# Nanobody design against a Sphingobium sigma factor domain protein

The target is the RNA polymerase sigma factor 70 region 4 type 2 domain-containing protein of Sphingobium phenoxybenzoativorans.

Target sequence: MSRPPHPALTPERLEQALGSIDPTSARVFHLHAVEGHDYGAISRITGLSMQEVERHLAKALAALARALEDPSS

Starting nanobody, numbered sequentially along the chain: DVQLQASGGGSVQAGGSLRLSCVASQNISLLFRVGWYRQVPGSQRERVALIKLFGIEYAGSVEGRFTISRDNAKNSIYLQMNNLKPEDSAVYYCRATTRGSYWGQGTQVTVSS

None of these binders has been made or assayed, and all structures and binding effects are predictions.

## 1. L30N+L53N

Consider L30N+L53N, which is predicted to worsen binding. Hydrophobic leucines in CDR1 and CDR2 become polar amides of similar size. Neither this variant nor the starting design has a reliable placement on the target, so contacts cannot explain the decline. The starting design remains the reference, the best design so far.

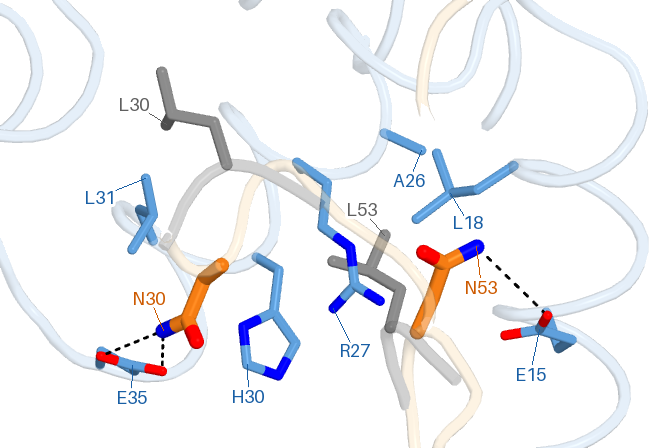
L30N+L53N near target Glu15, Leu18 and His30, with the old binder overlaid on the new pose, old side chains gray, new ones orange and target residues blue. The close-ups each come from a single predicted structure, whose polar contacts are dashed; the text counts only contacts that most of the models share.

## 2. R33K+L53I

Variant R33K+L53I is modelled as affinity-lowering. Both mutations are conservative: CDR1 keeps its positive charge, and CDR2 keeps an aliphatic side chain, now branched nearer the backbone. The binding geometry stays uncertain, and the reference stands.

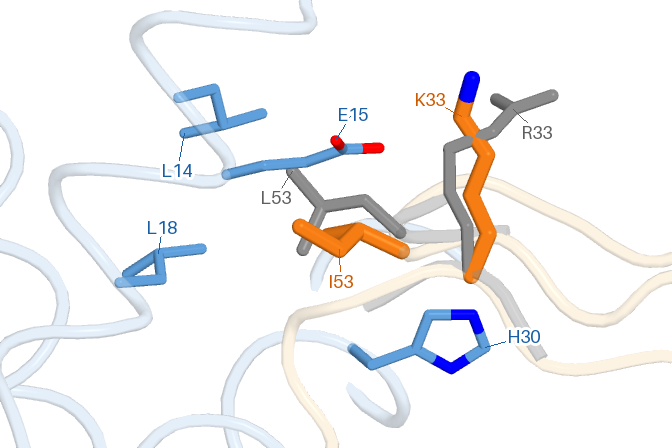
R33K+L53I near target Leu14, Glu15, Leu18 and His30, with the old binder overlaid on the new pose.

## 3. T98L+R99L

If the binder acquires T98L+R99L, the complex is expected to be less stable. CDR3 trades a hydroxyl and a positive charge for two leucines. The added hydrophobic surface brings no dependable binding mode, and both mutations are dropped.

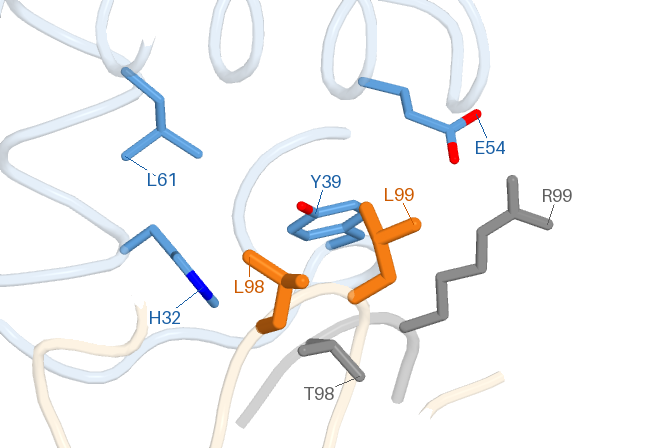
T98L+R99L with target His32, Tyr39, Glu54 and Leu61.

## 4. F32L+T98A

With F32L+T98A, the binder's predicted hold on the target loosens. Both side chains shrink, removing an aromatic ring from CDR1 and a hydroxyl from CDR3. Without a trustworthy interface, the loss cannot be traced to either. The reference is unchanged.

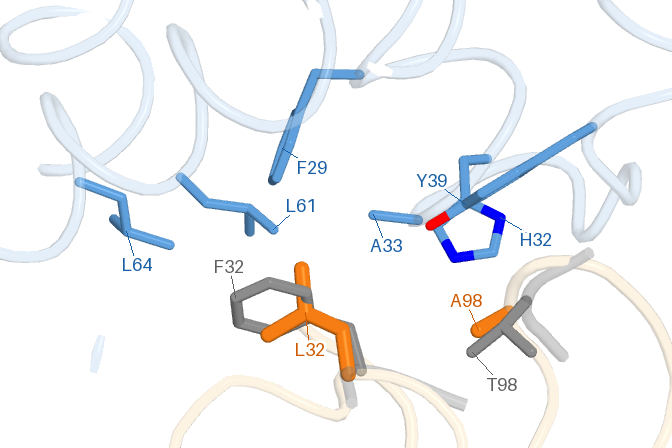
F32L+T98A with target Phe29, His32, Ala33 and Tyr39.

## 5. L30F+L53F+F54Y

L30F+L53F+F54Y weakens predicted binding. Leucines in CDR1 and CDR2 become larger aromatics, and the ring at binder position 54 gains a hydroxyl. The extra bulk leaves the placement unresolved, and the variant is set aside.

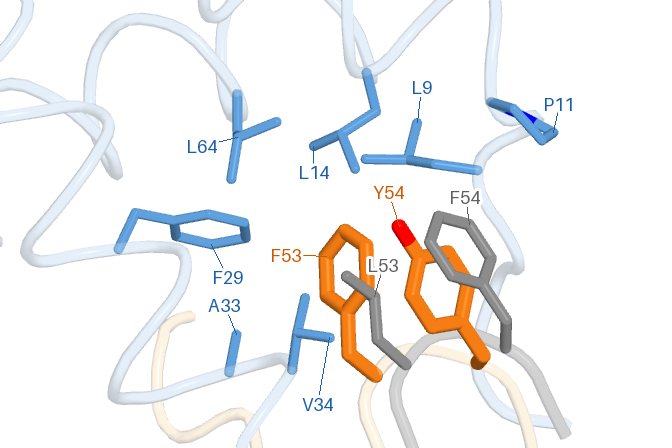
L53F and F54Y with target Leu9, Pro11, Leu14 and Phe29.

## 6. F54E+R99S+G100N

The binder carrying F54E+R99S+G100N underperforms the reference in modelled binding. An acid replaces a CDR2 ring, while CDR3 loses a positive charge and a flexible glycine. No contacts are firm enough to interpret, and none of the mutations is kept.

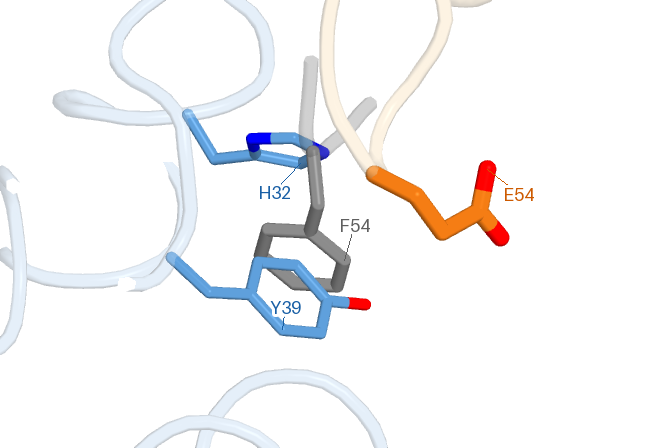
F54E near target His32 and Tyr39, with the old binder overlaid on the new pose.

## 7. R33G+F54Y

Consider R33G+F54Y, which is computed to worsen binding. CDR1 loses a long, charged side chain altogether, and the CDR2 ring becomes more polar. How the nanobody sits on the target remains unclear, so the cause does too. The starting design is still the reference.

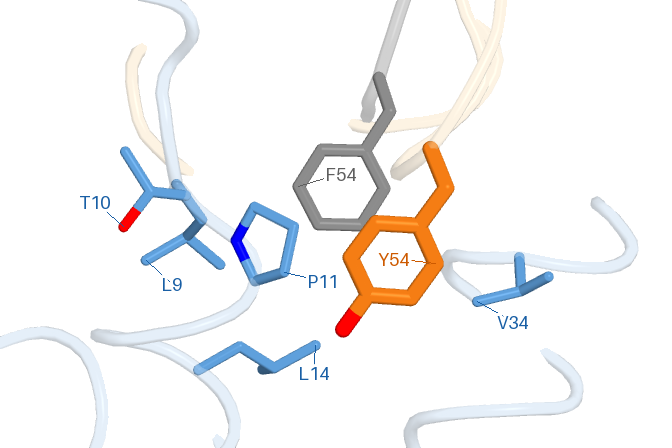
F54Y with target Leu9, Thr10, Pro11 and Leu14.

## 8. R33H+T98S

Variant R33H+T98S is predicted to be strongly affinity-enhancing. A well-defined interface appears where the reference has none. In CDR1, His33 hydrogen-bonds to the backbone of target Ala33 and Val34 and rests against target Gly36. In CDR3, Ser98 forms a main-chain hydrogen bond with the backbone of target Tyr39.

A compact imidazole plausibly suits this stretch of backbone better than a long arginine or lysine, while glycine has no side chain to offer. Serine's bond needs no particular side chain, although it could affect loop shape. Neither mutation is tested alone, so they share the credit. This variant becomes the reference.

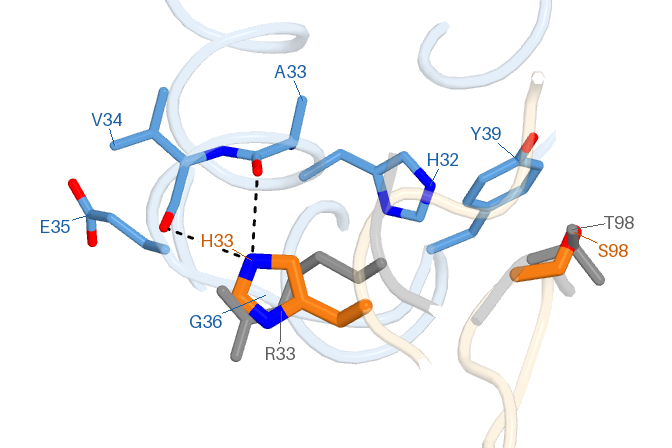
R33H+T98S with target Ala33, Val34, Gly36 and Tyr39.

## 9. S98F+S101N

Assuming the binder acquires S98F+S101N, the complex is predicted to be more stable. In CDR3, Phe98 keeps the backbone bond to target Tyr39 and adds packing against that residue. Binder Ser101 only grazes target Asp38, whereas the longer Asn101 hydrogen-bonds to it, a natural role for an amide beside an acid.

Elsewhere, binder Phe32 gains contact with target His6, and binder Arg70 with target Pro5. Either mutation could drive the gain, and both enter the reference.

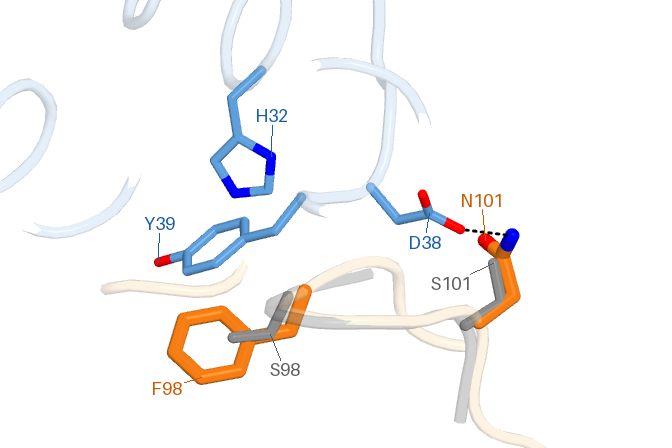
S98F+S101N with target His32, Asp38 and Tyr39.

## 10. L53W+I56L+F98Y

With L53W+I56L+F98Y, the modelled hold on the target loosens sharply. In the reference, CDR2 Leu53 nestles among target His6, Leu9, Phe29 and Ala33, CDR2 Ile56 touches target Ser2, and CDR3 Phe98 lies against target Tyr39. The variant can no longer be placed reliably. Tryptophan may be too bulky for the leucine's site, but the other mutations could contribute. All three are dropped.

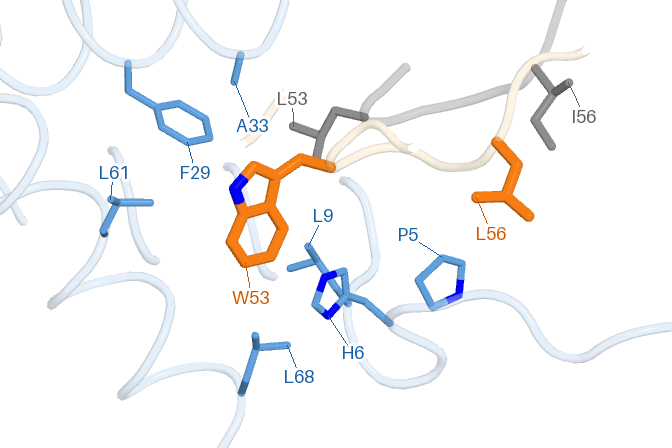
L53W and I56L with target His6, Leu9, Phe29 and Ala33.

## 11. F32M+H33N+L53F

F32M+H33N+L53F greatly weakens predicted binding. The reference's Phe32 spans target His6, Phe29, His32, Ala33 and Leu61, sharing part of this patch with binder Leu53, while binder His33 bonds to the target backbone. The variant has no settled interface.

Flexible methionine may cover the patch less well than a ring, asparagine may miss histidine's bonding geometry, and phenylalanine may crowd the leucine's site. These possibilities cannot be separated, and the reference stays.

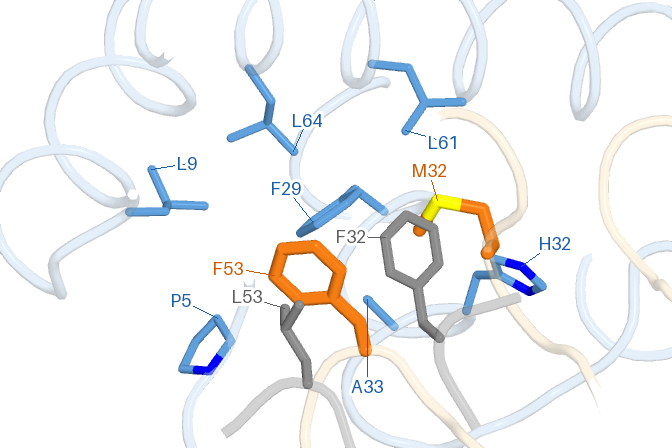
F32M and L53F with target Leu9, Phe29, His32, Ala33 and Leu61.

## 12. L31I+F98K

The binder carrying L31I+F98K outperforms the reference in predicted binding. CDR1 position 31 makes no persistent target contact with either side chain. In CDR3, Lys98 retains both the backbone bond and the packing with target Tyr39, suggesting that lysine's methylene chain can stand in for a ring.

Binder Arg99 gains a main-chain hydrogen bond with target Gly40, while the contacts of binder Phe32 with target His6 and binder Arg70 with target Pro5 disappear. This exchange does not clearly explain the improvement. Both mutations are carried forward.

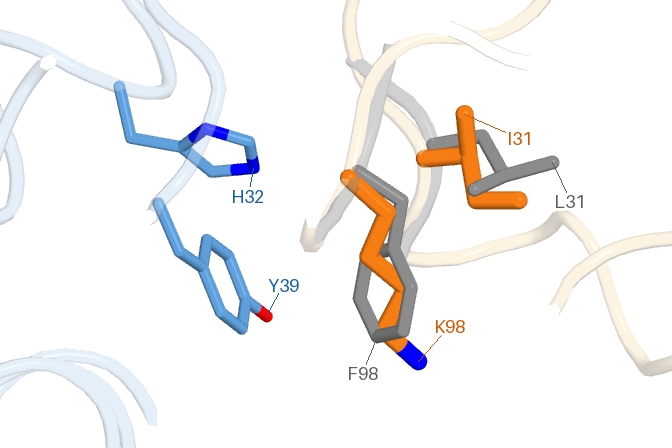
L31I+F98K with target His32 and Tyr39.

## 13. F54V+T97Y

Consider F54V+T97Y, which is expected to worsen binding severely. In the reference, CDR2 Phe54 covers target Leu9, Thr10, Pro11 and Leu14, and CDR3 Thr97 sits against target Asp38. The variant's orientation becomes uncertain. Valine is probably too small to cover that largely nonpolar surface, and tyrosine may not fit in threonine's place. Neither is isolated, and neither is kept.

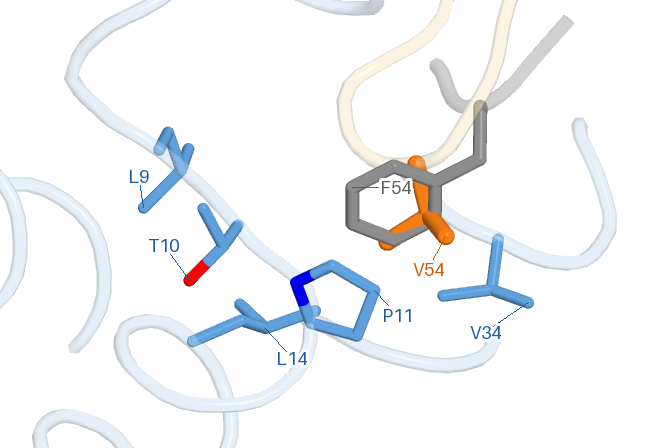
F54V with target Leu9, Thr10, Pro11 and Leu14.

## 14. L53Y+T97G

Variant L53Y+T97G is modelled as strongly affinity-lowering. The reference's Leu53 contacts target Leu9 and Ala33, and its Thr97 meets target Asp38, whereas the variant has no dependable contacts. Tyrosine brings bulk and a hydroxyl to a nonpolar site, while glycine removes packing surface and may loosen CDR3. Either could account for the loss, and the reference stands.

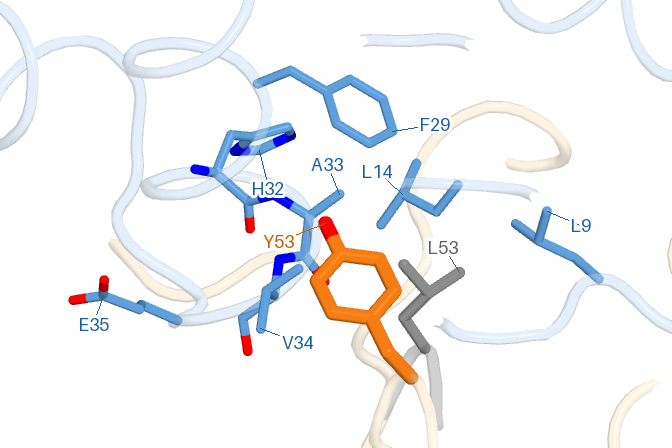
L53Y near target Leu9, Phe29 and Ala33, with the variant overlaid on the reference's pose.

## 15. T97I+R99Y

If the binder acquires T97I+R99Y, the computed complex is far less stable. The reference's Arg99 makes main-chain hydrogen bonds with target Tyr39 and Gly40, lies against target Tyr39 and Met50, and forms a salt bridge with target Glu54. The variant lacks a clear binding mode.

Tyrosine cannot replace the charge pairing, a likely cost. Isoleucine at binder position 97 also puts a purely nonpolar group where threonine meets target Asp38, so the cause may be shared. Both mutations are discarded.

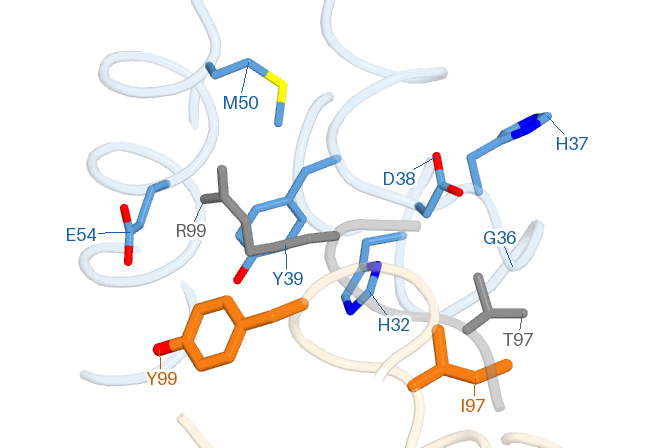
T97I+R99Y with target Asp38, Tyr39, Met50 and Glu54.

## 16. L30D+H33F+N101S

With L30D+H33F+N101S, the binder's predicted grip loosens greatly. In the reference, binder Leu30 touches target Leu61, binder His33 bonds to the backbone of target Ala33 and Val34, and binder Asn101 bonds to target Asp38. The variant's placement is unreliable.

Each mutation could hurt: aspartate brings charge to a hydrophobic contact, phenylalanine lacks histidine's hydrogen-bonding nitrogens, and serine has less reach than asparagine. The reference is retained.

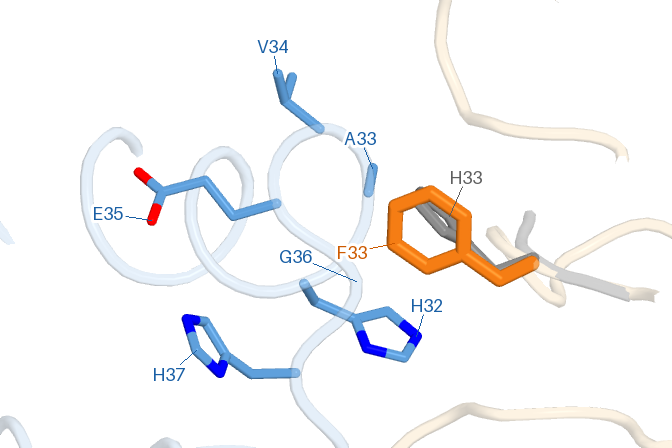
H33F near target Ala33, Val34 and Gly36, with the variant overlaid on the reference's pose.

## 17. I28T+V34I+G100H

I28T+V34I+G100H strengthens predicted binding. CDR1 positions 28 and 34 have no lasting target contact before or after, and CDR3 His100 only brushes target Asp38, as the glycine does. Binder Leu30 loses its contact with target Leu61, and binder Arg99 its backbone bond with target Gly40. The contacts do not explain the gain, though an effect on loop shape is possible. All three mutations are kept.

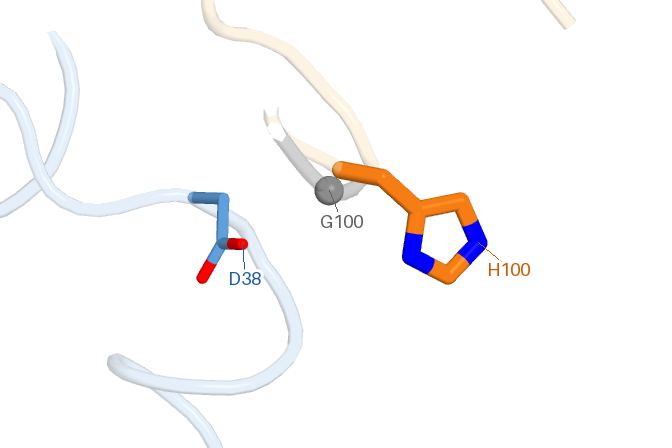
G100H with target Asp38.

## The resulting design and the target's preferences

Variant 17 is the best design overall, with a confidently modelled interface and far better predicted binding than the start. It carries I28T+L31I+R33H+V34I+T98K+G100H+S101N.

Final sequence: DVQLQASGGGSVQAGGSLRLSCVASQNTSLIFHIGWYRQVPGSQRERVALIKLFGIEYAGSVEGRFTISRDNAKNSIYLQMNNLKPEDSAVYYCRATKRHNYWGQGTQVTVSS

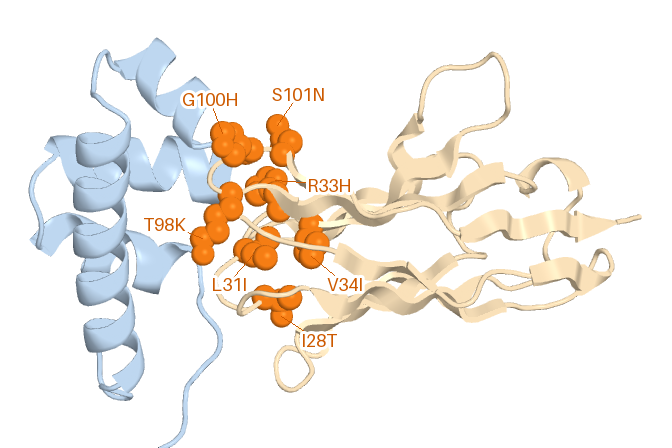
The whole final complex, with the target pale blue, the binder pale orange and side chains that differ from the start as orange spheres.

The predictions favor hydrophobic packing paired with well-placed hydrogen bonds, although every variant combines mutations, so single-position preferences are inferences. The nonpolar surface suits an aromatic binder Phe32 against target Phe29, His32, Ala33 and Leu61, a medium aliphatic Leu53 against target Leu9, Phe29 and Ala33, and an aromatic Phe54 over target Leu9, Thr10, Pro11 and Leu14.

For polar contacts, they favor a compact donor, binder His33, at the backbone of target Ala33 and Val34. In CDR3, small polar Thr97 and the amide of Asn101 suit target Asp38, while positively charged Arg99 pairs with target Glu54 and also engages target Tyr39 and Met50. Binder position 98 is more permissive: serine, phenylalanine and lysine all keep the backbone bond to target Tyr39, and the longer two add packing.

The predictions disfavor combinations that put an aromatic at binder position 53, shrink Phe54, or replace Phe32, His33, Thr97 or Arg99. They favor holding that core fixed and varying position 98 and the loop residues at its margins.